# Fitting a helical minibinder to the aromatic surface of a cupin

Exposed tryptophans and tyrosines pose a mixed chemical problem. Their broad rings invite hydrophobic contact, yet their polar groups, like the backbone around them, need hydrogen bonds from either water or a partner. The target here, a bacterial cupin type-2 domain-containing protein, presents such a surface on beta strands bordered by loops.

The target sequence is: MDYSTVKNDWQNRGFSCGIWTDSPGQVWADYVHDTDELIILLEGDIELSFQGKTFRPQVGEEVLIPAKESHTVRNVGNTTSRWYYGYKRG

The starting design, a 94-residue minibinder, is: SERRERRLQRQLERIHKDAAEGEITQAQARRQIRRVVREAIPDPDSALLAIMQLDKILAQMMRLLAQGGGKLTAAQIALTRSNIGQVVRNEAAQ

Predicted starting complex, target first:
Amino acid sequence: MDYSTVKNDWQNRGFSCGIWTDSPGQVWADYVHDTDELIILLEGDIELSFQGKTFRPQVGEEVLIPAKESHTVRNVGNTTSRWYYGYKRG
Amino acid sequence: SERRERRLQRQLERIHKDAAEGEITQAQARRQIRRVVREAIPDPDSALLAIMQLDKILAQMMRLLAQGGGKLTAAQIALTRSNIGQVVRNEAAQ
């Protein structure tokens, strides 16, 4: 997943695009925000929970976290996880 | 970039030290962190989006403080500073 390609796609859809890395075992629990969020896994293994569901996205799979949904992101692998994240601009 | 990163980390180190020593409250520390992050990102729209990601980091920091009786460990401070650096690098590069 090329950064320039994803950033351009997300920008055309009104989203920002940043890169995030986490060490093994990192958990971002129970976050809520007023805008939609997009995530694409690039490397490693994450578990994503929202709307009462838990799933493991594939590398390159885009996931939409709807505005105002409580969500948790967990690095469940033994290596660094890397993923794109983007928030809907106003 | 490297100079901007070193300045950011020095500012964050000062804020965490002042909070740990009781020179400022945790609420003051969060406000100061938000200010230094906003100042590090020239574009106002990028700064706004950066604050959204920063607020996830600050919420985690507050949970860690509650779990640790109002204190962060050195490792928790280092991780928090590293994550804030990620936010600034991402949004300043936009």

The binder's third helix lies across the target's Trp20, Trp28, Tyr85 and Tyr87 and reaches the neighboring loops. Its fourth helix runs beside the target strand that carries Trp20.

All structures and outcomes here come from comparing computer predictions, and none is measured. Each trial makes one or two substitutions in the best design so far.

## Trial 1: Asparagine 83 to aspartate

The predicted effect of asparagine 83 to aspartate on binding, judged against the starting design, is a reduction. On the fourth helix, the asparagine rests against the target's Trp20 and Trp28. Aspartate keeps only the Trp20 contact and brings a negative charge near the target's Asp22, so repulsion is a likely cost. Asparagine stays.

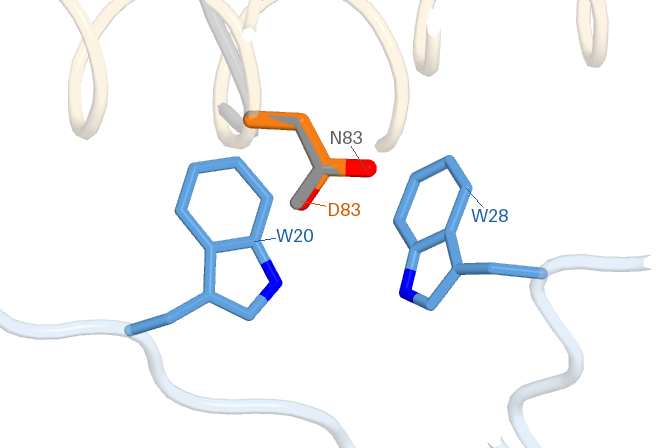
Asparagine 83 to aspartate beside target Trp20 and Trp28, with the old side chain gray, the new one orange and target residues blue. Only one of the repeated predictions is pictured each time, with dashes for its possible hydrogen bonds; the description keeps to bonds found in a majority of the models.

## Trial 2: Methionine 52 to histidine

Changing methionine 52 to histidine leaves modelled target engagement about the same. From the third helix, either side chain meets the target's His33, Thr35 and Tyr87, suggesting that a ring can fill this space about as well as a flexible chain. Methionine is kept.

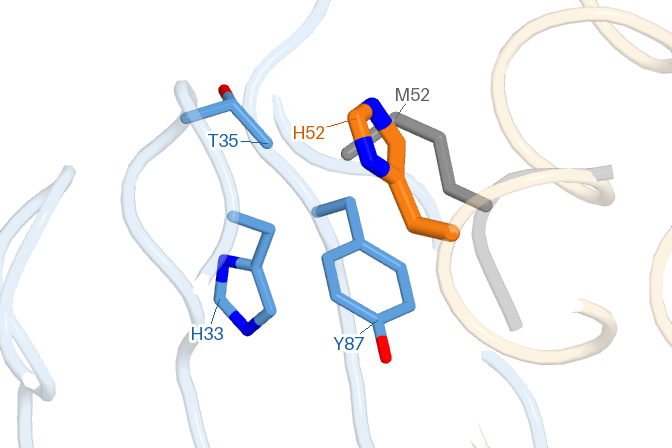
Methionine 52 to histidine, with target His33, Thr35 and Tyr87.

## Trial 3: Glutamine 60 to asparagine and asparagine 83 to histidine

With glutamine 60 to asparagine and asparagine 83 to histidine, the binder is predicted to hold the target more firmly. The shorter amide on the third helix still touches the target's Trp28, and histidine retains both target tryptophans. The binder's Arg63 loses its hydrogen bond to the backbone of target Ala29. A histidine ring may suit the tryptophans better than an amide does, but neither substitution is tested alone. Both carry forward.

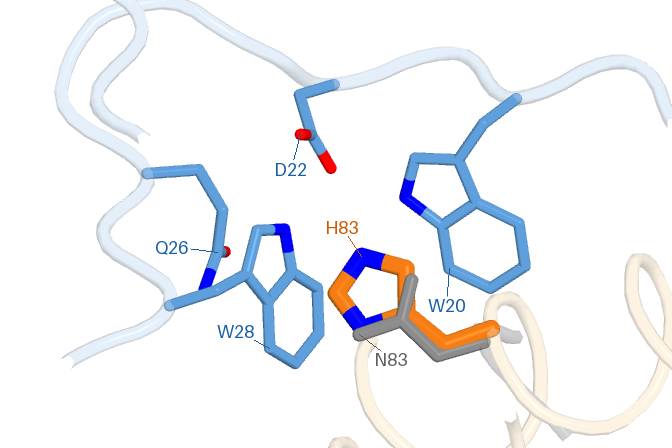
Asparagine 83 to histidine, with target Trp20, Asp22, Gln26 and Trp28.

## Trial 4: Glutamine 86 to methionine

Judged against the best design so far, glutamine 86 to methionine reduces predicted binding. This fourth-helix glutamine lies against the target's Trp20 and hydrogen bonds to both the backbone and side chain of target Thr21. Methionine reaches both tryptophans but cannot replace those bonds, and the binder shifts. The added hydrophobic contact apparently fails to compensate, and glutamine stays.

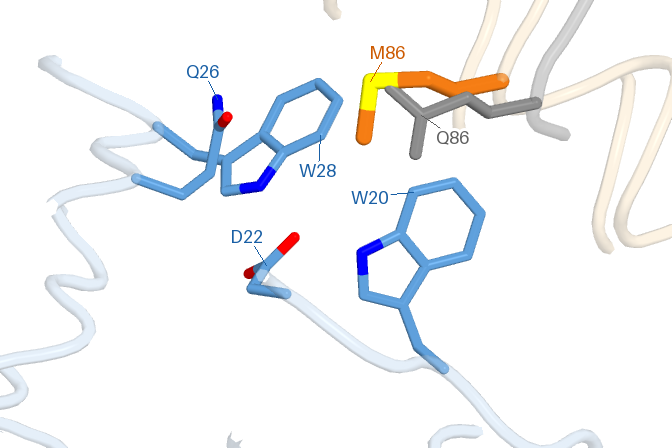
Glutamine 86 to methionine near target Trp20 and Trp28, with the old binder overlaid on the new pose.

## Trial 5: Isoleucine 57 to tyrosine

Modelled engagement falls sharply with isoleucine 57 to tyrosine. Both side chains reach from the third helix to the target's Trp20 and Trp28, but with tyrosine the binder moves: its Asn60 leaves Trp28 and its His83 leaves Trp20. The larger ring probably crowds a space that fits isoleucine, which is retained.

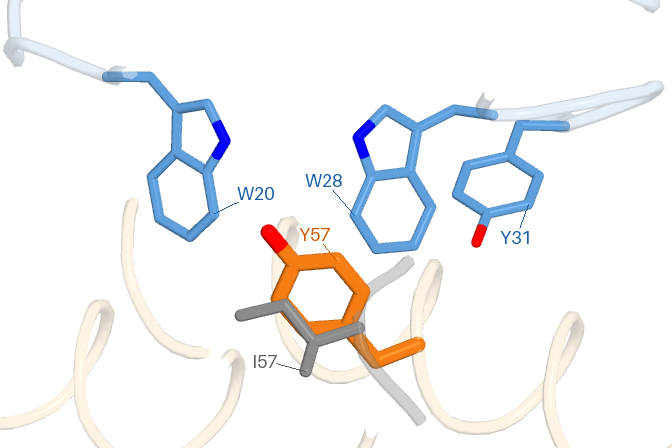
Isoleucine 57 to tyrosine, with target Trp20, Trp28 and Tyr31.

## Trial 6: Glutamine 94 to tryptophan

With glutamine 94 to tryptophan, the binder is expected to hold the target about as firmly. At the very end of the chain, glutamine only grazes the target's Tyr3 and Lys7, and tryptophan finds no lasting partner. A large ring seems to offer little without a surface to settle against, and glutamine stays.

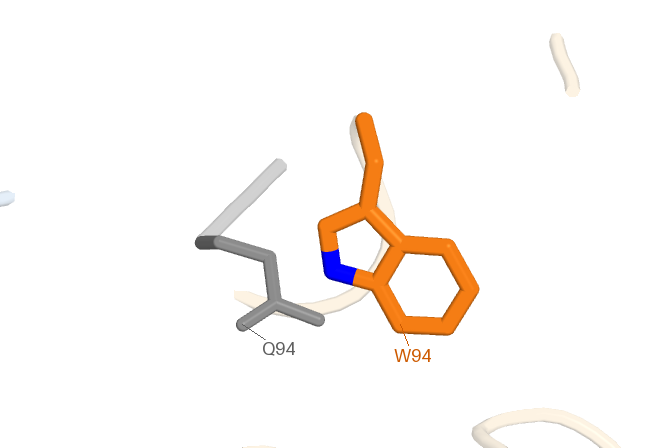
Glutamine 94 to tryptophan, with the old binder overlaid on the new pose and no target residue near enough to draw.

## Trial 7: Alanine 93 to tyrosine

The computed effect of alanine 93 to tyrosine is neutral. Alanine, at the end of the fourth helix, brushes the target's Lys7, while tyrosine makes no consistent contact. The binder's Gln53 also loses its packing against target Tyr87, at no evident cost. Alanine is kept.

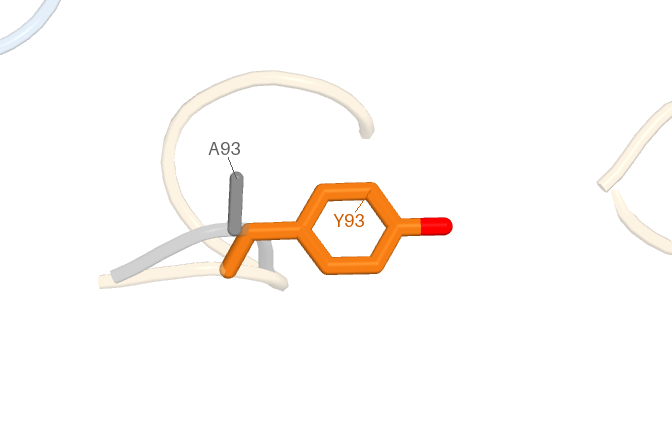
Alanine 93 to tyrosine, with no target residue near enough to draw.

## Trial 8: Leucine 49 to lysine

Predicted engagement is greatly reduced by leucine 49 to lysine. This third-helix leucine leans against the target's Arg89. Lysine keeps that contact and adds target Ser16, but the binder's Met52 loses target His33. Replacing a hydrophobic group with a positive charge beside an arginine is a plausible cause. Leucine stays.

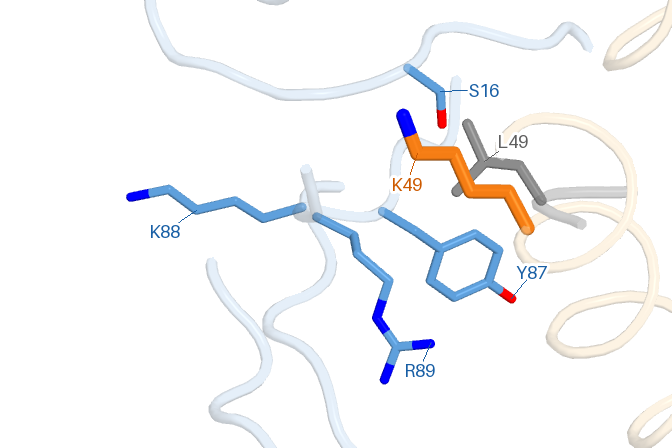
Leucine 49 to lysine, with target Ser16, Tyr87, Lys88 and Arg89.

## Trial 9: Methionine 52 to arginine

With methionine 52 to arginine, the modelled binder holds the target less firmly. Arginine forms a salt bridge with the target's Asp34 and still touches its Thr35, but gives up target His33 and Tyr87. Methionine and histidine both cover those rings, which seems to matter more than the new charge pair. Methionine remains.

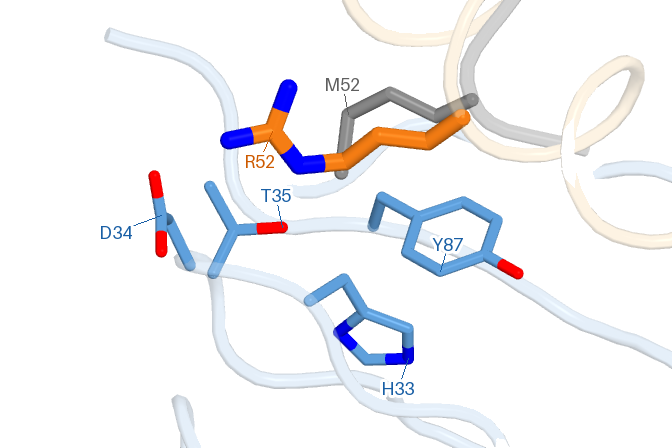
Methionine 52 to arginine, with target His33, Asp34, Thr35 and Tyr87.

## Trial 10: Asparagine 90 to glutamate

The predicted effect of asparagine 90 to glutamate on binding is an improvement. On the fourth helix, asparagine touches the target's Gly18 and hydrogen bonds to its Ile19 backbone and Tyr85. Glutamate merely skims Ile19, so its own contacts do not explain the gain.

The benefit may arise on the third helix. Although the binder's Gln53 loses packing against target Tyr87, its Leu48 gains contact with that ring, and its Asp45 now touches target Ser16 and forms a salt bridge with target Arg89. Glutamate carries forward.

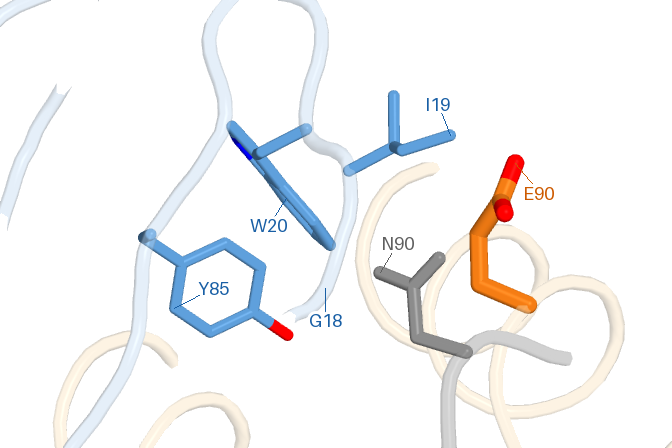
Asparagine 90 to glutamate, with target Gly18, Ile19, Trp20 and Tyr85.

## Trial 11: Arginine 63 to lysine

Computed engagement drops steeply with arginine 63 to lysine. Arginine, on the third helix, rests against the target's Ala29, whereas the lysine variant cannot be placed reliably on the target. Both are positive, so arginine's reach or flat guanidinium group may be what counts. Arginine stays.

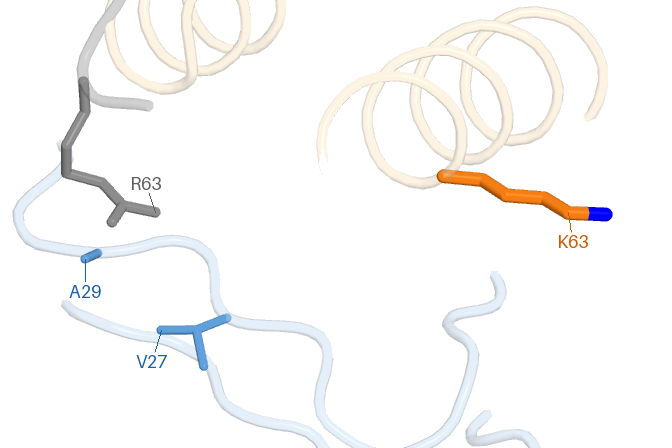
Arginine 63 to lysine near target Val27 and Ala29, with the variant overlaid on the earlier design's pose.

## Trial 12: Leucine 49 to tyrosine and histidine 83 to glutamate

With leucine 49 to tyrosine and histidine 83 to glutamate, the binder is predicted to hold far less firmly. By now the leucine nestles against the target's Ser16, Cys17, Gly18 and Tyr85, while the histidine covers both target tryptophans. The variant has no dependable binding position. Bulk at 49, negative charge at 83 or both could be responsible, and neither substitution is kept.

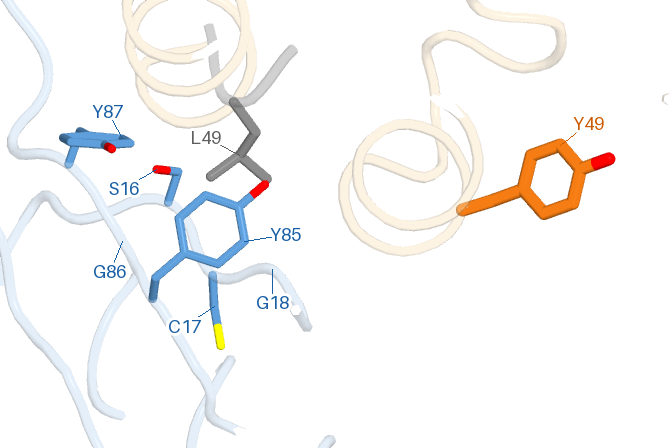
Leucine 49 to tyrosine near target Ser16, Cys17, Gly18 and Tyr85, with the variant overlaid on the earlier design's pose.

## Trial 13: Leucine 48 to phenylalanine

Judged against the best design so far, leucine 48 to phenylalanine improves predicted binding. This third-helix leucine touches the target's Tyr87 and Arg89, and phenylalanine keeps both while reaching target Ser16. A flat ring can lie well against tyrosine and arginine, which may outweigh the binder's Asp45 leaving Ser16 and its Leu49 leaving target Gly18. Phenylalanine carries forward.

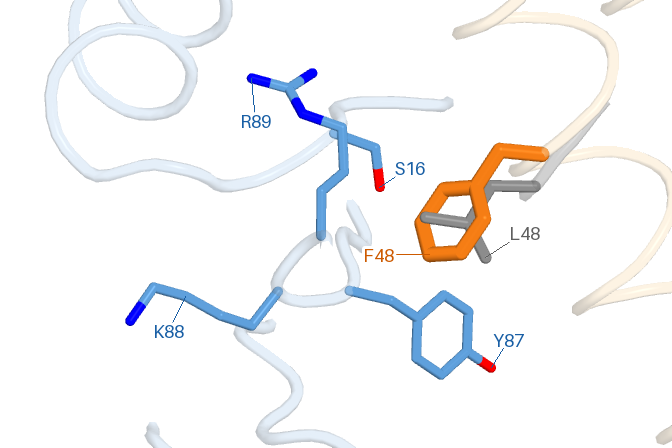
Leucine 48 to phenylalanine, with target Ser16, Tyr87, Lys88 and Arg89.

## Trial 14: Arginine 63 to glutamate and glutamate 90 to leucine

Modelled engagement is much lower with arginine 63 to glutamate and glutamate 90 to leucine. Position 63 loses its hold on the target's Ala29, while leucine settles against target Ile19. The binder's Lys56 gains polar contacts, but its Phe48 and Leu49 lose target Ser16 and Cys17, respectively. Trial 11 makes the missing arginine a suspect, though the two effects cannot be separated. Both substitutions are dropped.

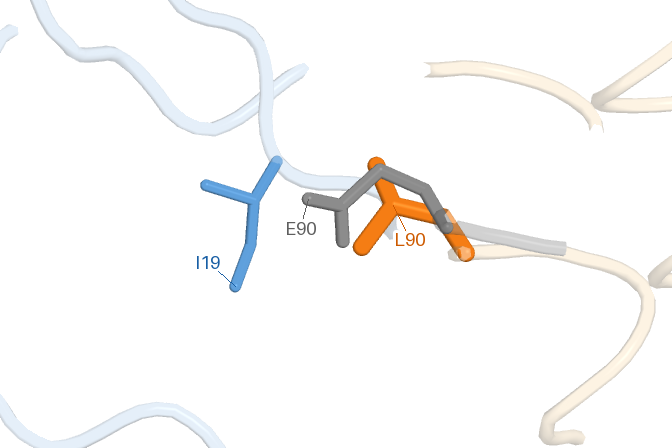
Glutamate 90 to leucine, with target Ile19.

## Trial 15: Histidine 83 to aspartate

With histidine 83 to aspartate, the expected hold on the target is far weaker. Histidine spans the target's Trp20 and Trp28, while the aspartate variant yields no trustworthy arrangement of the complex. Lost ring contact and repulsion from target Asp22 would fit every acidic substitution tried here. Histidine stays.

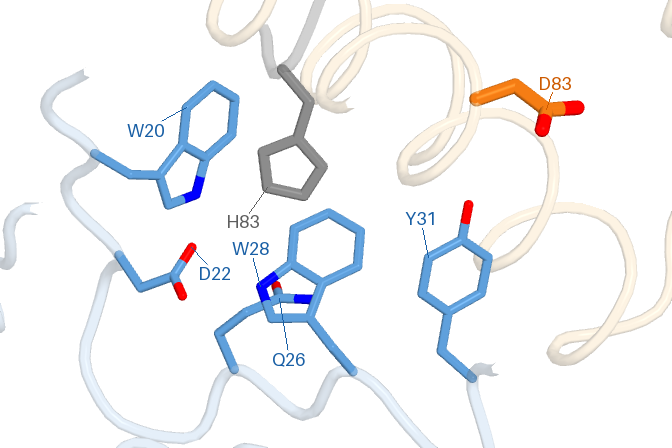
Histidine 83 to aspartate near target Trp20, Asp22 and Trp28, with the variant overlaid on the earlier design's pose.

## Trial 16: Lysine 56 to tyrosine

The computed effect of lysine 56 to tyrosine on binding is a large reduction. This third-helix lysine lies along the target's Trp28 and Tyr31, and its backbone hydrogen bonds to Tyr31. Tyrosine touches both rings and bonds to target His71, but the backbone bond disappears. A rigid ring may seat the helix less well than a flexible chain. Lysine is kept.

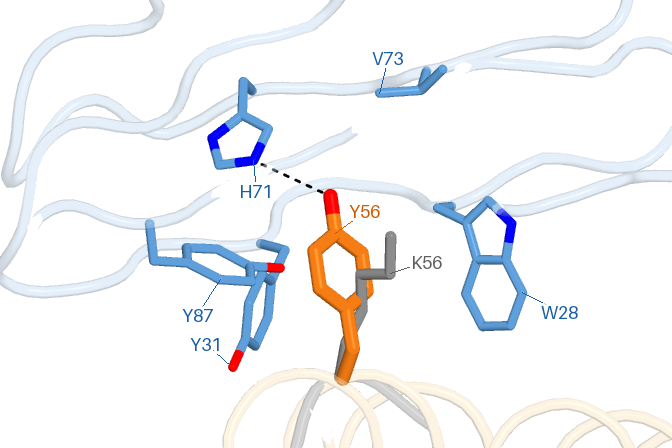
Lysine 56 to tyrosine, with target Trp28, Tyr31 and His71.

## Trial 17: Phenylalanine 48 to valine and lysine 56 to tyrosine

Predicted engagement is greatly reduced by phenylalanine 48 to valine together with lysine 56 to tyrosine. The short valine loses all of phenylalanine's contacts, and tyrosine keeps the target's Tyr31 but trades its Trp28 for its His33. The binder's Arg63 and His83 also lose contacts. Since the tyrosine is very costly alone, valine's share is uncertain. Neither is kept.

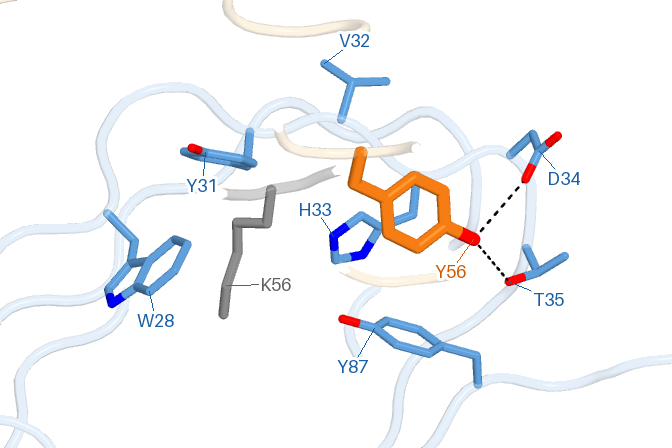
Lysine 56 to tyrosine, with target Trp28, Tyr31, His33 and Tyr87.

## Trial 18: Glutamine 53 to phenylalanine

With glutamine 53 to phenylalanine, the modelled binder holds the target much less firmly. From the third helix, glutamine touches the target's Tyr85 and hydrogen bonds to its Tyr87. Phenylalanine keeps Tyr85 and reaches both target tryptophans, but forfeits the bond. The binder shifts, and its Lys56 and Ile57 leave target Trp28, suggesting that the ring displaces its neighbors. Glutamine stays.

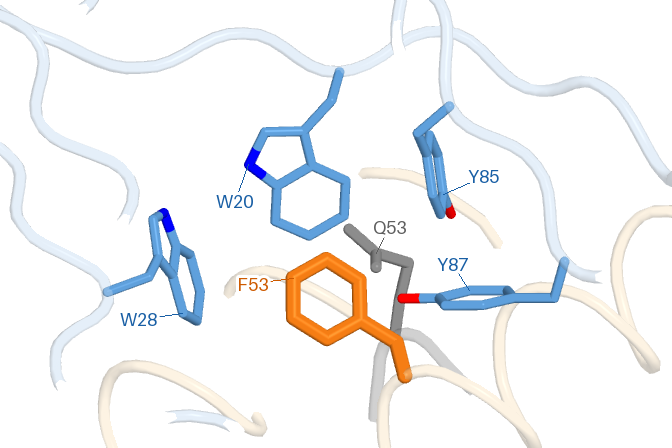
Glutamine 53 to phenylalanine, with target Trp20, Trp28, Tyr85 and Tyr87.

## The final design

The best design overall comes from trial 13 and combines leucine 48 to phenylalanine, glutamine 60 to asparagine, asparagine 83 to histidine and asparagine 90 to glutamate. Its predicted binding is far better than that of the starting design, and its interface is modelled with confidence.

Its sequence is: SERRERRLQRQLERIHKDAAEGEITQAQARRQIRRVVREAIPDPDSAFLAIMQLDKILANMMRLLAQGGGKLTAAQIALTRSHIGQVVREEAAQ

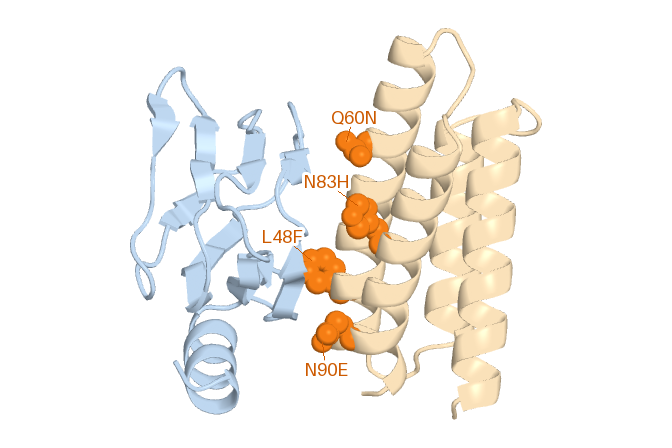
The whole final complex, with the target pale blue, the binder pale orange and side chains that differ from the start as orange spheres.

## What this target wants from a binder

Along the binder's third helix, the predictions favor an aromatic ring at 48 against target Tyr87 and Arg89, with an acid at 45 pairing with that arginine. They prefer leucine at 49, and methionine or histidine at 52 to cover target His33 and Tyr87. Further along, they favor a hydrogen-bonding glutamine at 53, a flexible lysine at 56, a compact isoleucine at 57 and arginine at 63.

On the fourth helix, the binder's His83, Gln86 and Val87 gather around target Trp20, with the glutamine also bonding to target Thr21. The gain with histidine at 83 is seen only alongside asparagine at 60. Glutamate is favored at 90, apparently for indirect reasons, while large rings at 93 and 94 add nothing evident.

The predictions argue against acids at binder position 83, lysine at 49, arginine at 52, and giving up the binder's Arg63 or Gln86. They also disfavor the aromatic side chains tried at 53, 56 and 57. Even on this aromatic surface, an added ring seems to help only where it fits without disturbing the main contacts around it.